The target, lipoate-protein ligase from Clostridioides difficile: MYYLLNKSTNPYFNLALEEYLFLNDKYNDDIIIIWRNEESIFIGKNQNPYQEVYHDVIEKGEIPILRRISGGGTVYHDLGNINMSFIQKDRQLHEIDFLEHTKFMQKMLSTLGLDVSITERKDLFLNGKKISGSAQSIKRKNSLYHGTLLYDSDLNKLTKYLNSNKATESNATNLFQVKVTNIKFLLEKDINYFLDYCVELFKI

The starting minibinder, 78 residues long: MDDEEFDEWLREQAKEIMKEFSEYMKKAARRNGGNPKRPEYLKKFEKDLEEILPALVELLLGRLDDDGSPVSVFVFPR

Predicted complex (target, then binder):
């Protein structure tokens, strides 16, 4: 298994890197990617951006809008929103357990003393507030699970840019009906401390 | 294989990776057709690719290594 801390913050590069490693059969090892993006909006495979993002935000064209190959909802990204991608190779369908990855993220946070719960939709909650959503994809014999961690995101911009009034627990995009928080509020460490912790944990 | 043959093979793999990844970048850009402007991020992807390329080659080498797949953590500047 390989662990990749991707320090690029270019959302186009980062999304393409994830897809390249997920879909390319020359890479036959399992991979975990940690990454984050400059300010951007990611929409799910089948979403209409004009239903998820305010029209004036789209028409100005000042924030990138990128479409994932996975389903799920719309996510606001900034440098305080950490992404983790779990890529598994050469699996039969019955060998794929996406809850395993959600539990890995839960355990990471509980080891730091955070009381994190998992919902049926594989969202993570901290003290009744949402800190993580996830999406999945299966292509041929490869699986992708990717989830976000709200570490130190601009929560005001998150609610300001996204036009979603529907409550869906499967996606982070309906956050105005689900209270959200940043992990940094409770952990009180900067994001570099947390990224270093992730790196050290993966060495074990 | 001798050291010069291996180094040449590595260079050919690096070229192949750059070509394949560039094609994936182009596909991702087309899929984002709801964005009417092409942001400057598309112009810079080759630099980001060059910086991650050693990790991609090592991932490929781990696949060819007869002692199994190594566990590695890579840190790239940017």
């Amino acid at each position: 298994m390989y662990y990749l801390l991707n320090k690029s913050t270019n959302p186009y590069f980062n999304l393409a890197l994830e897809e390249y490693l997920f879909l390319n059969d020359k890479y036959n090892d399992d991979i975990i990617i940690i990454w984050r993006n400059e300010e951007s909006i990611f929409i799910g495979k089948n979403q209409n951006p004009y239903q998820e993002v305010y029209h004036d935000v789209i028409e100005k064209g000042e924030i990138p809008i990128l479409r994932r190959i996975s389903g799920g909802g719309t996510v606001y990204h900034d440098l305080g929103n950490i992404n983790m991608s779990f890529i598994q190779k050469d699996r039969q369908l019955h060998e794929i357990d996406f809850l395993e990855h959600t539990k890995f993220m839960q355990k990471m946070l509980s080891t730091l003393g955070l009381d994190v719960s998992i919902t049926e939709r594989k969202d993570l909650f901290l003290n009744g507030k949402k800190i993580s959503g996830s999406a999945q994809s299966i292509k041929r014999k490869n699986s992708l699970y990717h989830g976000t961690l709200l570490y130190d995101s601009d929560l005001n911009k998150l609610t300001k840019y996204l036009n979603s009034n529907k409550a869906t627990e499967s996606n982070a995009t309906n956050l105005f009906q689900v209270k959200v928080t940043n992990i940094k509020f409770l952990l009180e460490k900067d994001i570099n401390y947390f990224l270093d912790y992730c790196v050290e944990l993966f060495k074990i | 294989m001798d050291d010069e043959e291996f180094d040449e093979w590595l260079r050919e793999q690096a070229k192949e990776i750059m070509k394949e990844f560039s094609e994936y970048m182009k596909k991702a850009a087309r899929r984002n057709g709801g964005n009417p402007k092409r942001p400057e991020y598309l112009k810079k992807f080759e630099k980001d690719l060059e910086e991650i390329l050693p990790a991609l080659v090592e991932l490929l080498l781990g696949r060819l290594d007869d002692d199994g797949s190594p566990v590695s953590v890579f840190v790239f500047p940017r």

The site centers on a target helix that presents Tyr12, Phe13, Ala16 and Tyr20, flanked by strands carrying Tyr2 to Leu5 and Ile65 to Arg67. The binder's first helix lays Phe21, Tyr24 and Met25 on that helix. Its second helix reaches from the target's Tyr12 to Tyr2, and its tail hydrogen-bonds to the backbone of the target's Tyr3. All structures and binding effects here are computed, not measured.

Carrying p.Asp48Met, the binder is predicted to attach with equal firmness. Asp48, in the second helix, hydrogen-bonds to the target's Ser8 and lies against Phe13. Methionine gives up that bond but rests on the target's Asn10 and Phe13, so packing may offset the lost polar contact. We keep the starting design.

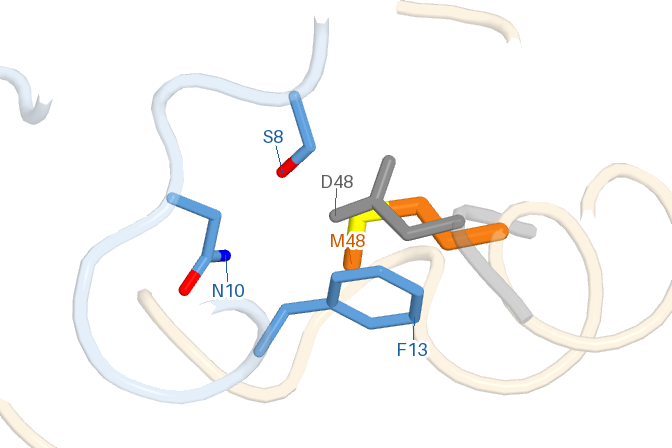
The p.Asp48Met site, with the old side chain in gray, the new one in orange, and the target's Ser8, Asn10 and Phe13 in blue. The close-ups each come from a single predicted structure, whose polar contacts are dashed; the text counts only contacts that most of the models share.

When it comes to p.Leu42Ile, modelled binding stays where it was. Neither side chain makes a lasting target contact from this second-helix position, which may be why exchanging one hydrophobic isomer for another matters little. Leu42 stays.

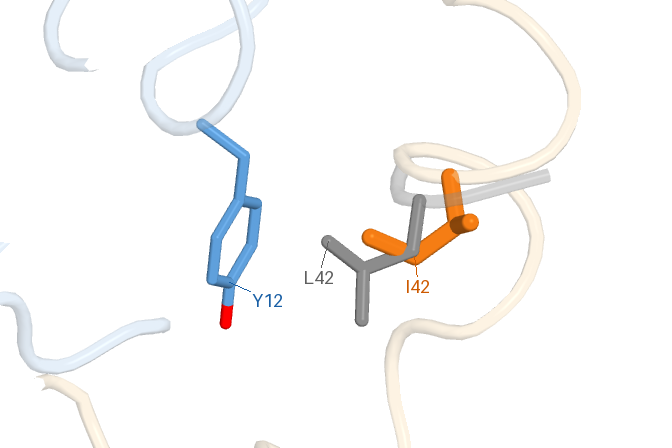
The p.Leu42Ile site, with the target's Tyr12.

The sequence containing p.Phe76His is expected to bind about as tightly as before. Phe76, in the tail, only grazes the target's Leu5, and the more polar histidine finds no regular partner. There seems to be little packing here to lose, and the mutation is set aside.

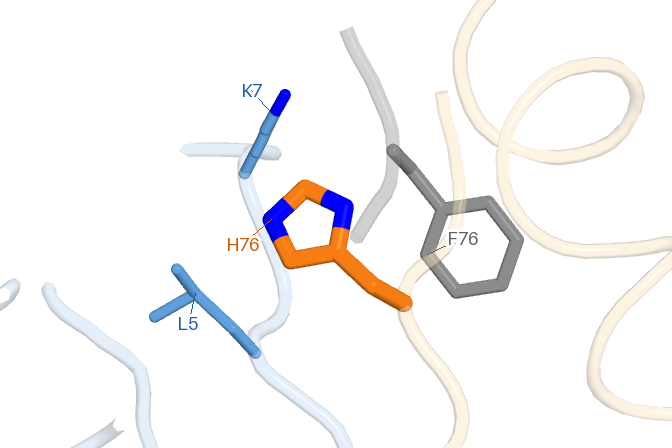
The p.Phe76His site, with the target's Leu5 and Lys7 and the old binder laid onto the new pose.

For p.Leu59Lys, the predicted direction of binding is downward. Leu59, late in the second helix, sits against the target's Tyr2 and Tyr27. The lysine mutant cannot be placed reliably on the target, so we have no new contacts to read. A plausible cause is the cost of burying a charge in a hydrophobic patch.

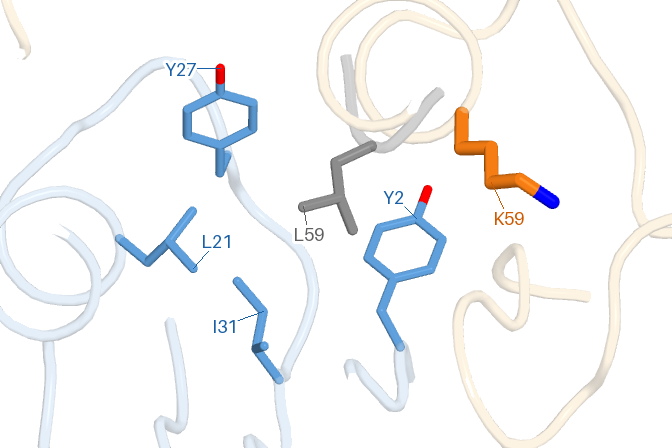
The p.Leu59Lys site, with the target's Tyr2, Leu21, Tyr27 and Ile31.

The p.Asp48Ile mutant is likely a looser binder, according to the calculation, and its position on the target is uncertain. Isoleucine cannot replace the hydrogen bond to the target's Ser8, but neither could methionine, which is tolerated. Shape may be the difference: isoleucine branches next to the backbone and has less freedom to adapt. Asp48 remains.

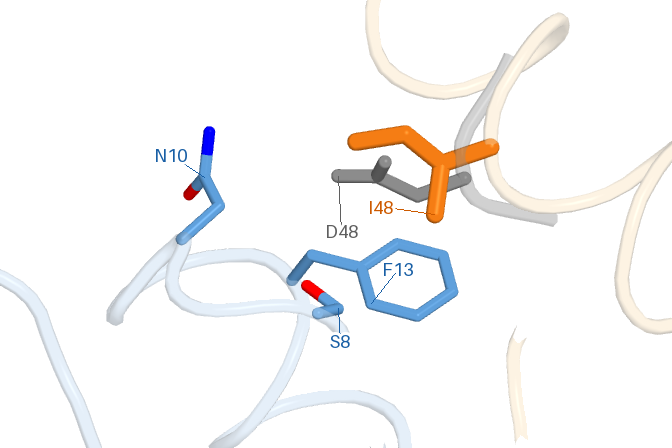
The p.Asp48Ile site, with the target's Ser8, Asn10 and Phe13.

With p.Ala28Val, the binder should attach more firmly in the model. Ala28, in the first helix, scarcely reaches the target's Ala16, whereas valine nestles against Tyr12, Leu15 and Ala16. Its extra methyl groups appear to fill a hydrophobic gap. The binder's Asn35, Pro36 and Lys37 also settle onto the target loop running from Gly61 to Pro64. This becomes the best design so far, and we build on it.

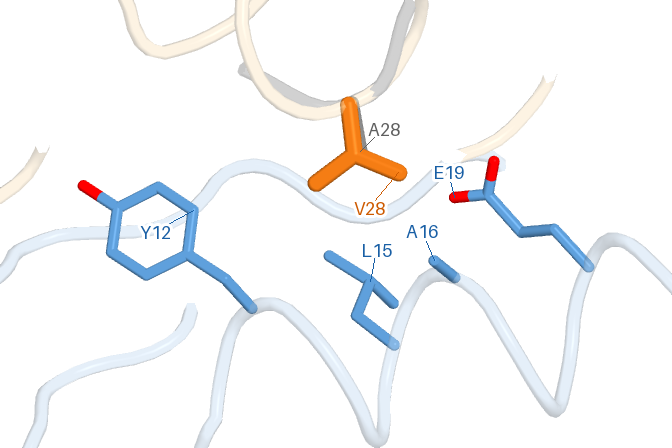
The p.Ala28Val site, with the target's Tyr12, Leu15, Ala16 and Glu19.

As for p.Arg63Trp, computed binding gets worse. Arg63, just past the second helix, now only brushes the target's Tyr2, and tryptophan holds no contact of its own. Farther along, the binder's Phe76 and Pro77 let go of the target's Lys7. The bulky ring may disturb the path of the tail, so we retain arginine.

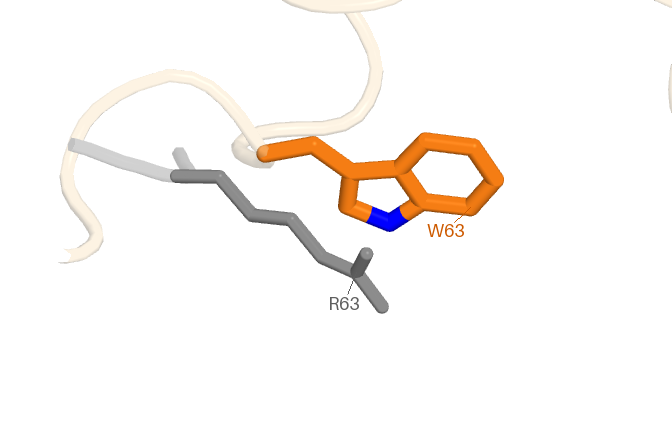
The p.Arg63Trp site, with no target residue near enough to be drawn.

The sequence containing p.Val75Trp is predicted to bind more loosely. Val75 fits against the target's Leu5 and Lys7, while tryptophan merely skims Tyr3, Leu4 and Leu5. The tail also slips: backbone bonds to the target's Tyr3 pass from the binder's Ser72 and Phe74 to Val73. The ring is probably too large for this strand pairing, and valine stays.

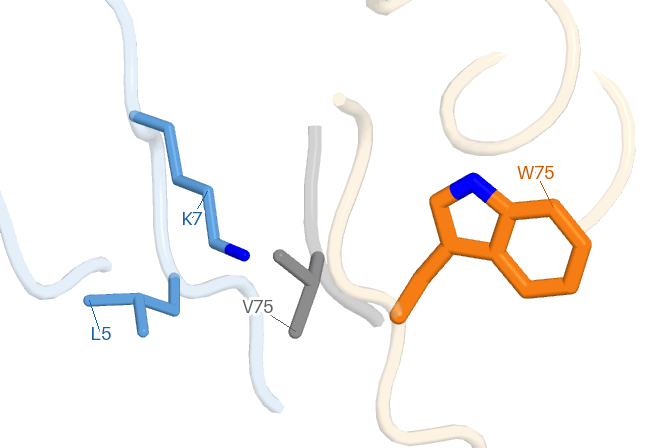
The p.Val75Trp site, with the target's Leu5 and Lys7.

For p.Gly33Arg, modelled binding moves upward. Neither glycine nor arginine makes a persistent target contact from the loop between the helices, so direct contacts do not explain the gain. Nearby, the binder's Asn32 gains packing on the target's Tyr12, and Pro36 on Ile63 and Pro64, though some other contacts fade. Replacing a flexible glycine may steady the loop. The best design so far is now p.Ala28Val/p.Gly33Arg.

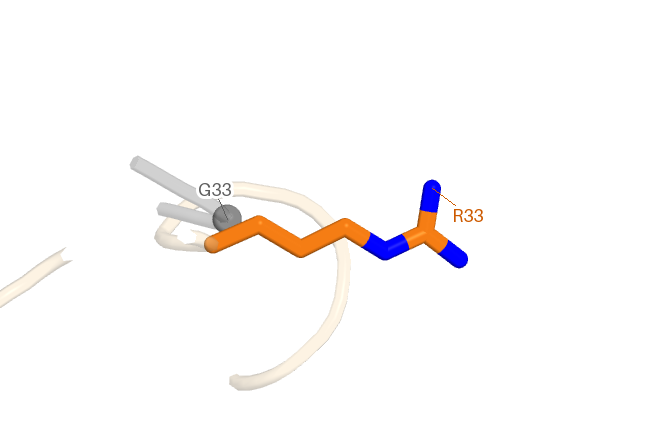
The p.Gly33Arg site, with no target residue within drawing range.

The calculation marks p.Ile17Tyr as a much looser binder. Ile17, in the first helix, lightly touches the target's Tyr20 and Tyr27, and tyrosine, for all its size, only grazes Tyr20. The binder's Asn32 and Asn35 also lose contacts with the target's Tyr12 and Ile65, respectively. A poor fit might shift the helix, although such faint local contacts hardly account for so large a drop.

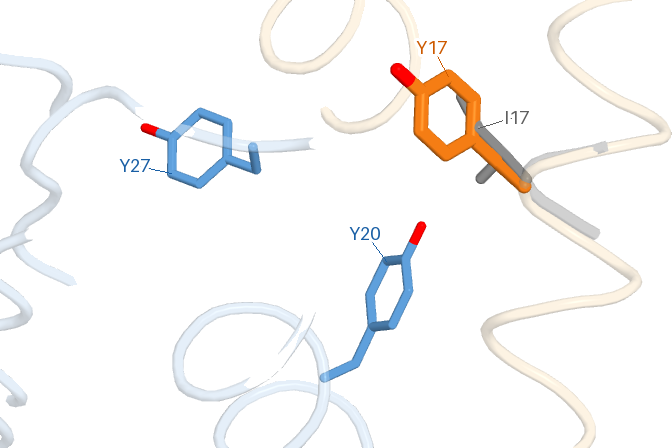
The p.Ile17Tyr site, with the target's Tyr20 and Tyr27.

Carrying p.Phe76Gln, the binder is expected to hold on with equal firmness. In the best design so far, Phe76 lies on the target's Leu4, Leu5 and Asn6, whereas glutamine just brushes Met1. Together with the histidine mutant, this suggests that the end of the tail can move at little cost. We keep phenylalanine.

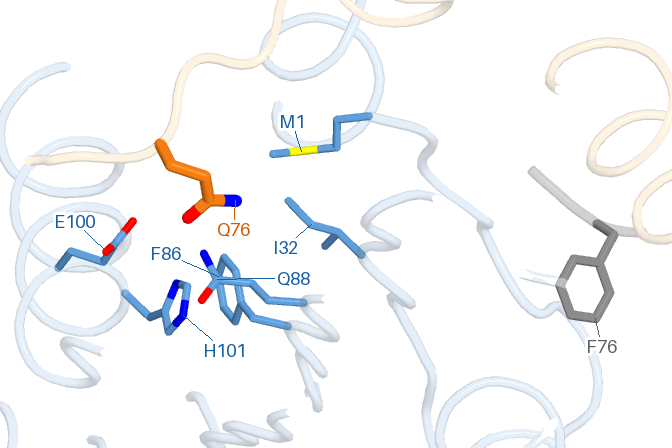
The p.Phe76Gln site, with target residues including Met1, Ile32 and Phe86 and the old binder laid onto the new pose.

When we turn to p.Ile17Leu, predicted binding gets worse. Leucine makes the same glancing contacts with the target's Tyr20 and Tyr27, while the binder's Arg31 stops packing on the target's Arg67. The contacts offer no clear cause. Since both an isomer and a larger ring do worse, the particular shape of isoleucine may matter.

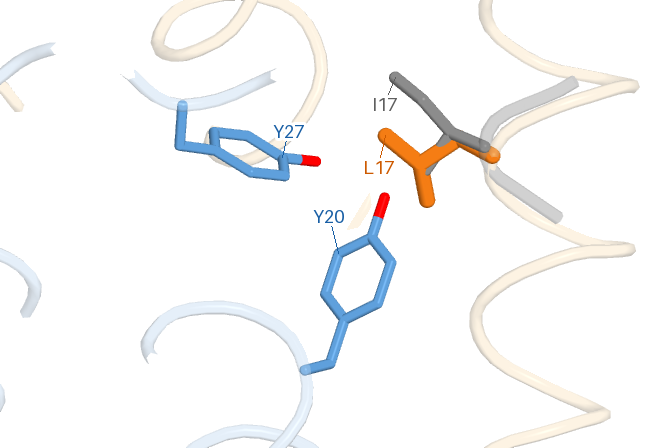
The p.Ile17Leu site, with the target's Tyr20 and Tyr27.

The sequence containing p.Arg31Phe binds far more loosely in the model. Arg31, at the end of the first helix, forms a salt bridge with the target's Glu19, hydrogen-bonds to the backbone of Arg67 and packs against that residue. Phenylalanine has neither the charge nor the donors for those bonds, and only skims the target's Ile65. The binder's Asn32 loses its hold on the target's Leu66 and Arg67 too, suggesting that arginine anchors this whole corner.

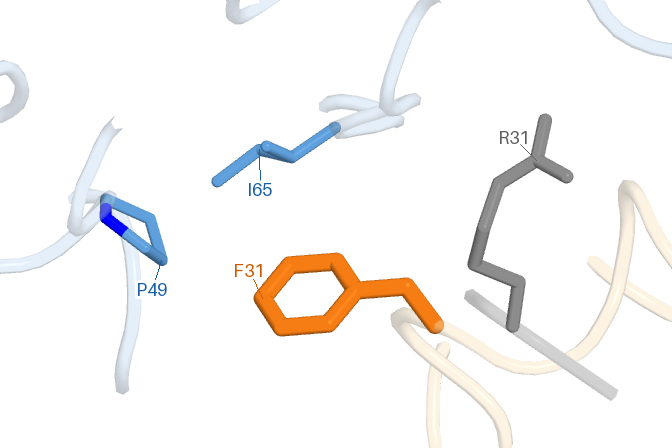
The p.Arg31Phe site, with the target's Pro49 and Ile65 and the old binder laid onto the new pose.

For p.Asn32Gly, computed binding heads downward. Asn32 begins the connecting loop, resting on the target's Tyr12 and Leu66 and hydrogen-bonding to the backbone of Arg67. Glycine leaves only a faint touch on the target's Ile65, which the binder's Asn35 releases. Lost side-chain contacts and a floppier loop could both contribute, and we keep asparagine.

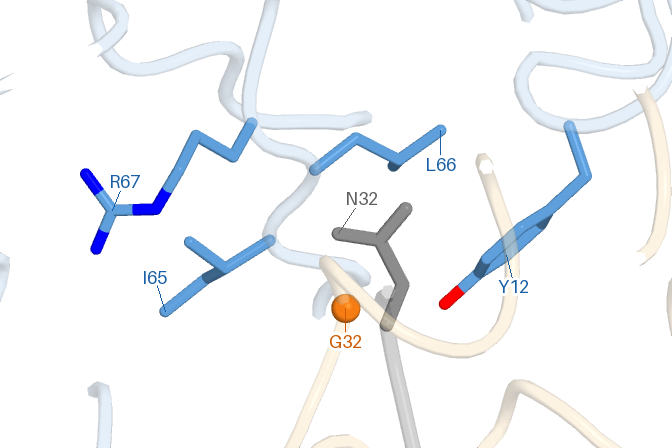
The p.Asn32Gly site, with the target's Tyr12, Ile65, Leu66 and Arg67.

The p.Lys44Glu mutant is predicted to be on par with the best design so far. Lys44, in the second helix, forms a salt bridge with the target's Glu38. Reversing the charge removes it, while the binder's Asn35 to Lys37 trade some contacts for others. The bridge may be worth little because water competes for it, or the rearrangement may compensate. Lys44 stays.

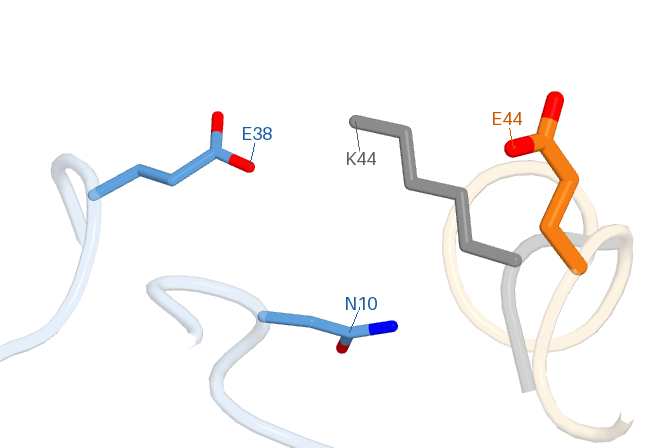
The p.Lys44Glu site, with the target's Asn10 and Glu38.

With p.Glu16Leu, the binder should attach about as firmly as before in the model. At this first-helix position, both side chains only just reach the target's Lys26. Neither charge nor hydrophobicity seems to count for much at that distance, and the mutation is not carried forward.

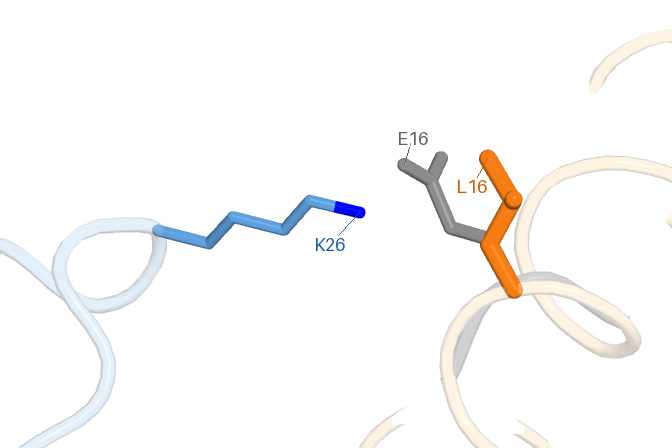
The p.Glu16Leu site, with the target's Lys26.

Now, when it comes to p.Phe74Glu, predicted binding gets better. Phe74 packs on the target's Tyr2 and makes backbone hydrogen bonds with Tyr3 and Leu5. Glutamate instead hydrogen-bonds to Tyr3, lies against Tyr3 and Lys203, and forms a salt bridge with Lys203. Pairing with that positive charge plausibly gives the tail a better anchor. Elsewhere, the binder's Ile17 gains packing on the target's Tyr27, and its Glu20 exchanges some contacts with Asn24 and Lys26 for Tyr20. This mutant becomes the best design so far.

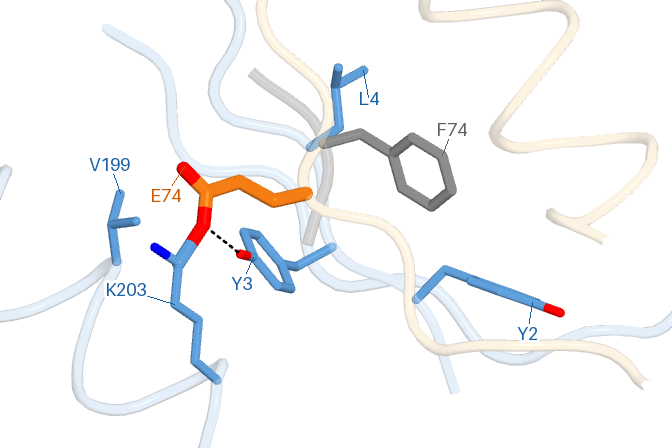
The p.Phe74Glu site, with the target's Tyr2, Tyr3, Leu4, Val199 and Lys203.

The sequence containing p.Ile17Val is expected to bind more loosely. Ile17 now packs properly on the target's Tyr20 and Tyr27, but valine, one carbon shorter, hardly reaches them. The binder's Glu20 also loses its hold on the target's Tyr20. With larger, smaller and differently branched replacements all faring worse, we infer that this position needs both the length and the branching of isoleucine.

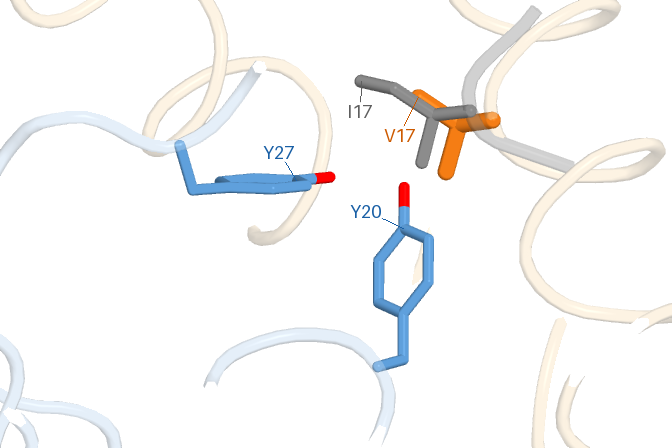
The p.Ile17Val site, with the target's Tyr20 and Tyr27.

The best design overall is p.Ala28Val/p.Gly33Arg/p.Phe74Glu. It is predicted to bind far better than the starting design, and its interface is modelled with confidence.

Its sequence is: MDDEEFDEWLREQAKEIMKEFSEYMKKVARRNRGNPKRPEYLKKFEKDLEEILPALVELLLGRLDDDGSPVSVEVFPR

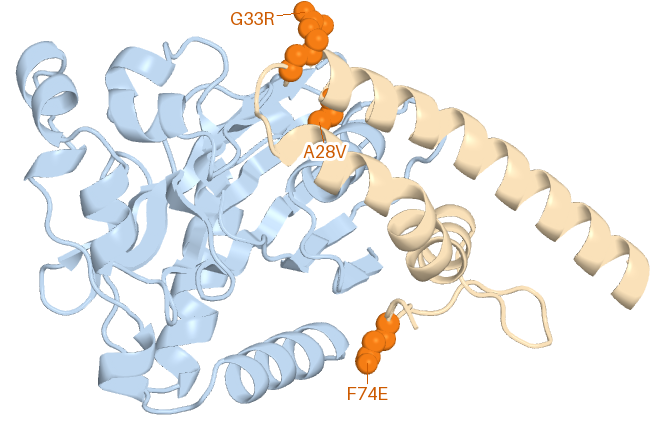
The whole final complex, with the target in pale blue, the binder in pale orange, and the side chains that differ from the start as orange spheres.

What does this target want? The predictions favor a close-fitting hydrophobic face on the binder's first helix: valine at 28 against the target's Tyr12, Leu15 and Ala16, and isoleucine at 17 against Tyr20 and Tyr27. Between them, the binder's Phe21, Tyr24 and Met25 cover the target helix, although no mutant tests them. On the second helix, hydrophobic Leu59 lies on the target's Tyr2, Leu4, Leu21 and Ile31.

Around this core, the predictions favor matched polar groups: arginine at 31 for the target's Glu19 and Arg67 backbone, asparagine at 32 for that same backbone, and glutamate at 74 for Tyr3 and Lys203. Arginine is preferred to glycine at 33, perhaps for the loop's sake, and a compact valine suits 75. Binder positions 16, 42, 44 and 76 tolerate the replacements tried, and 48 accepts aspartate or methionine.

The changes to avoid, by the same predictions, are aromatic rings in place of Ile17 or Arg31 above all, followed by leucine or valine at 17, glycine at 32, isoleucine at 48, lysine at 59, and tryptophan at 63 or 75.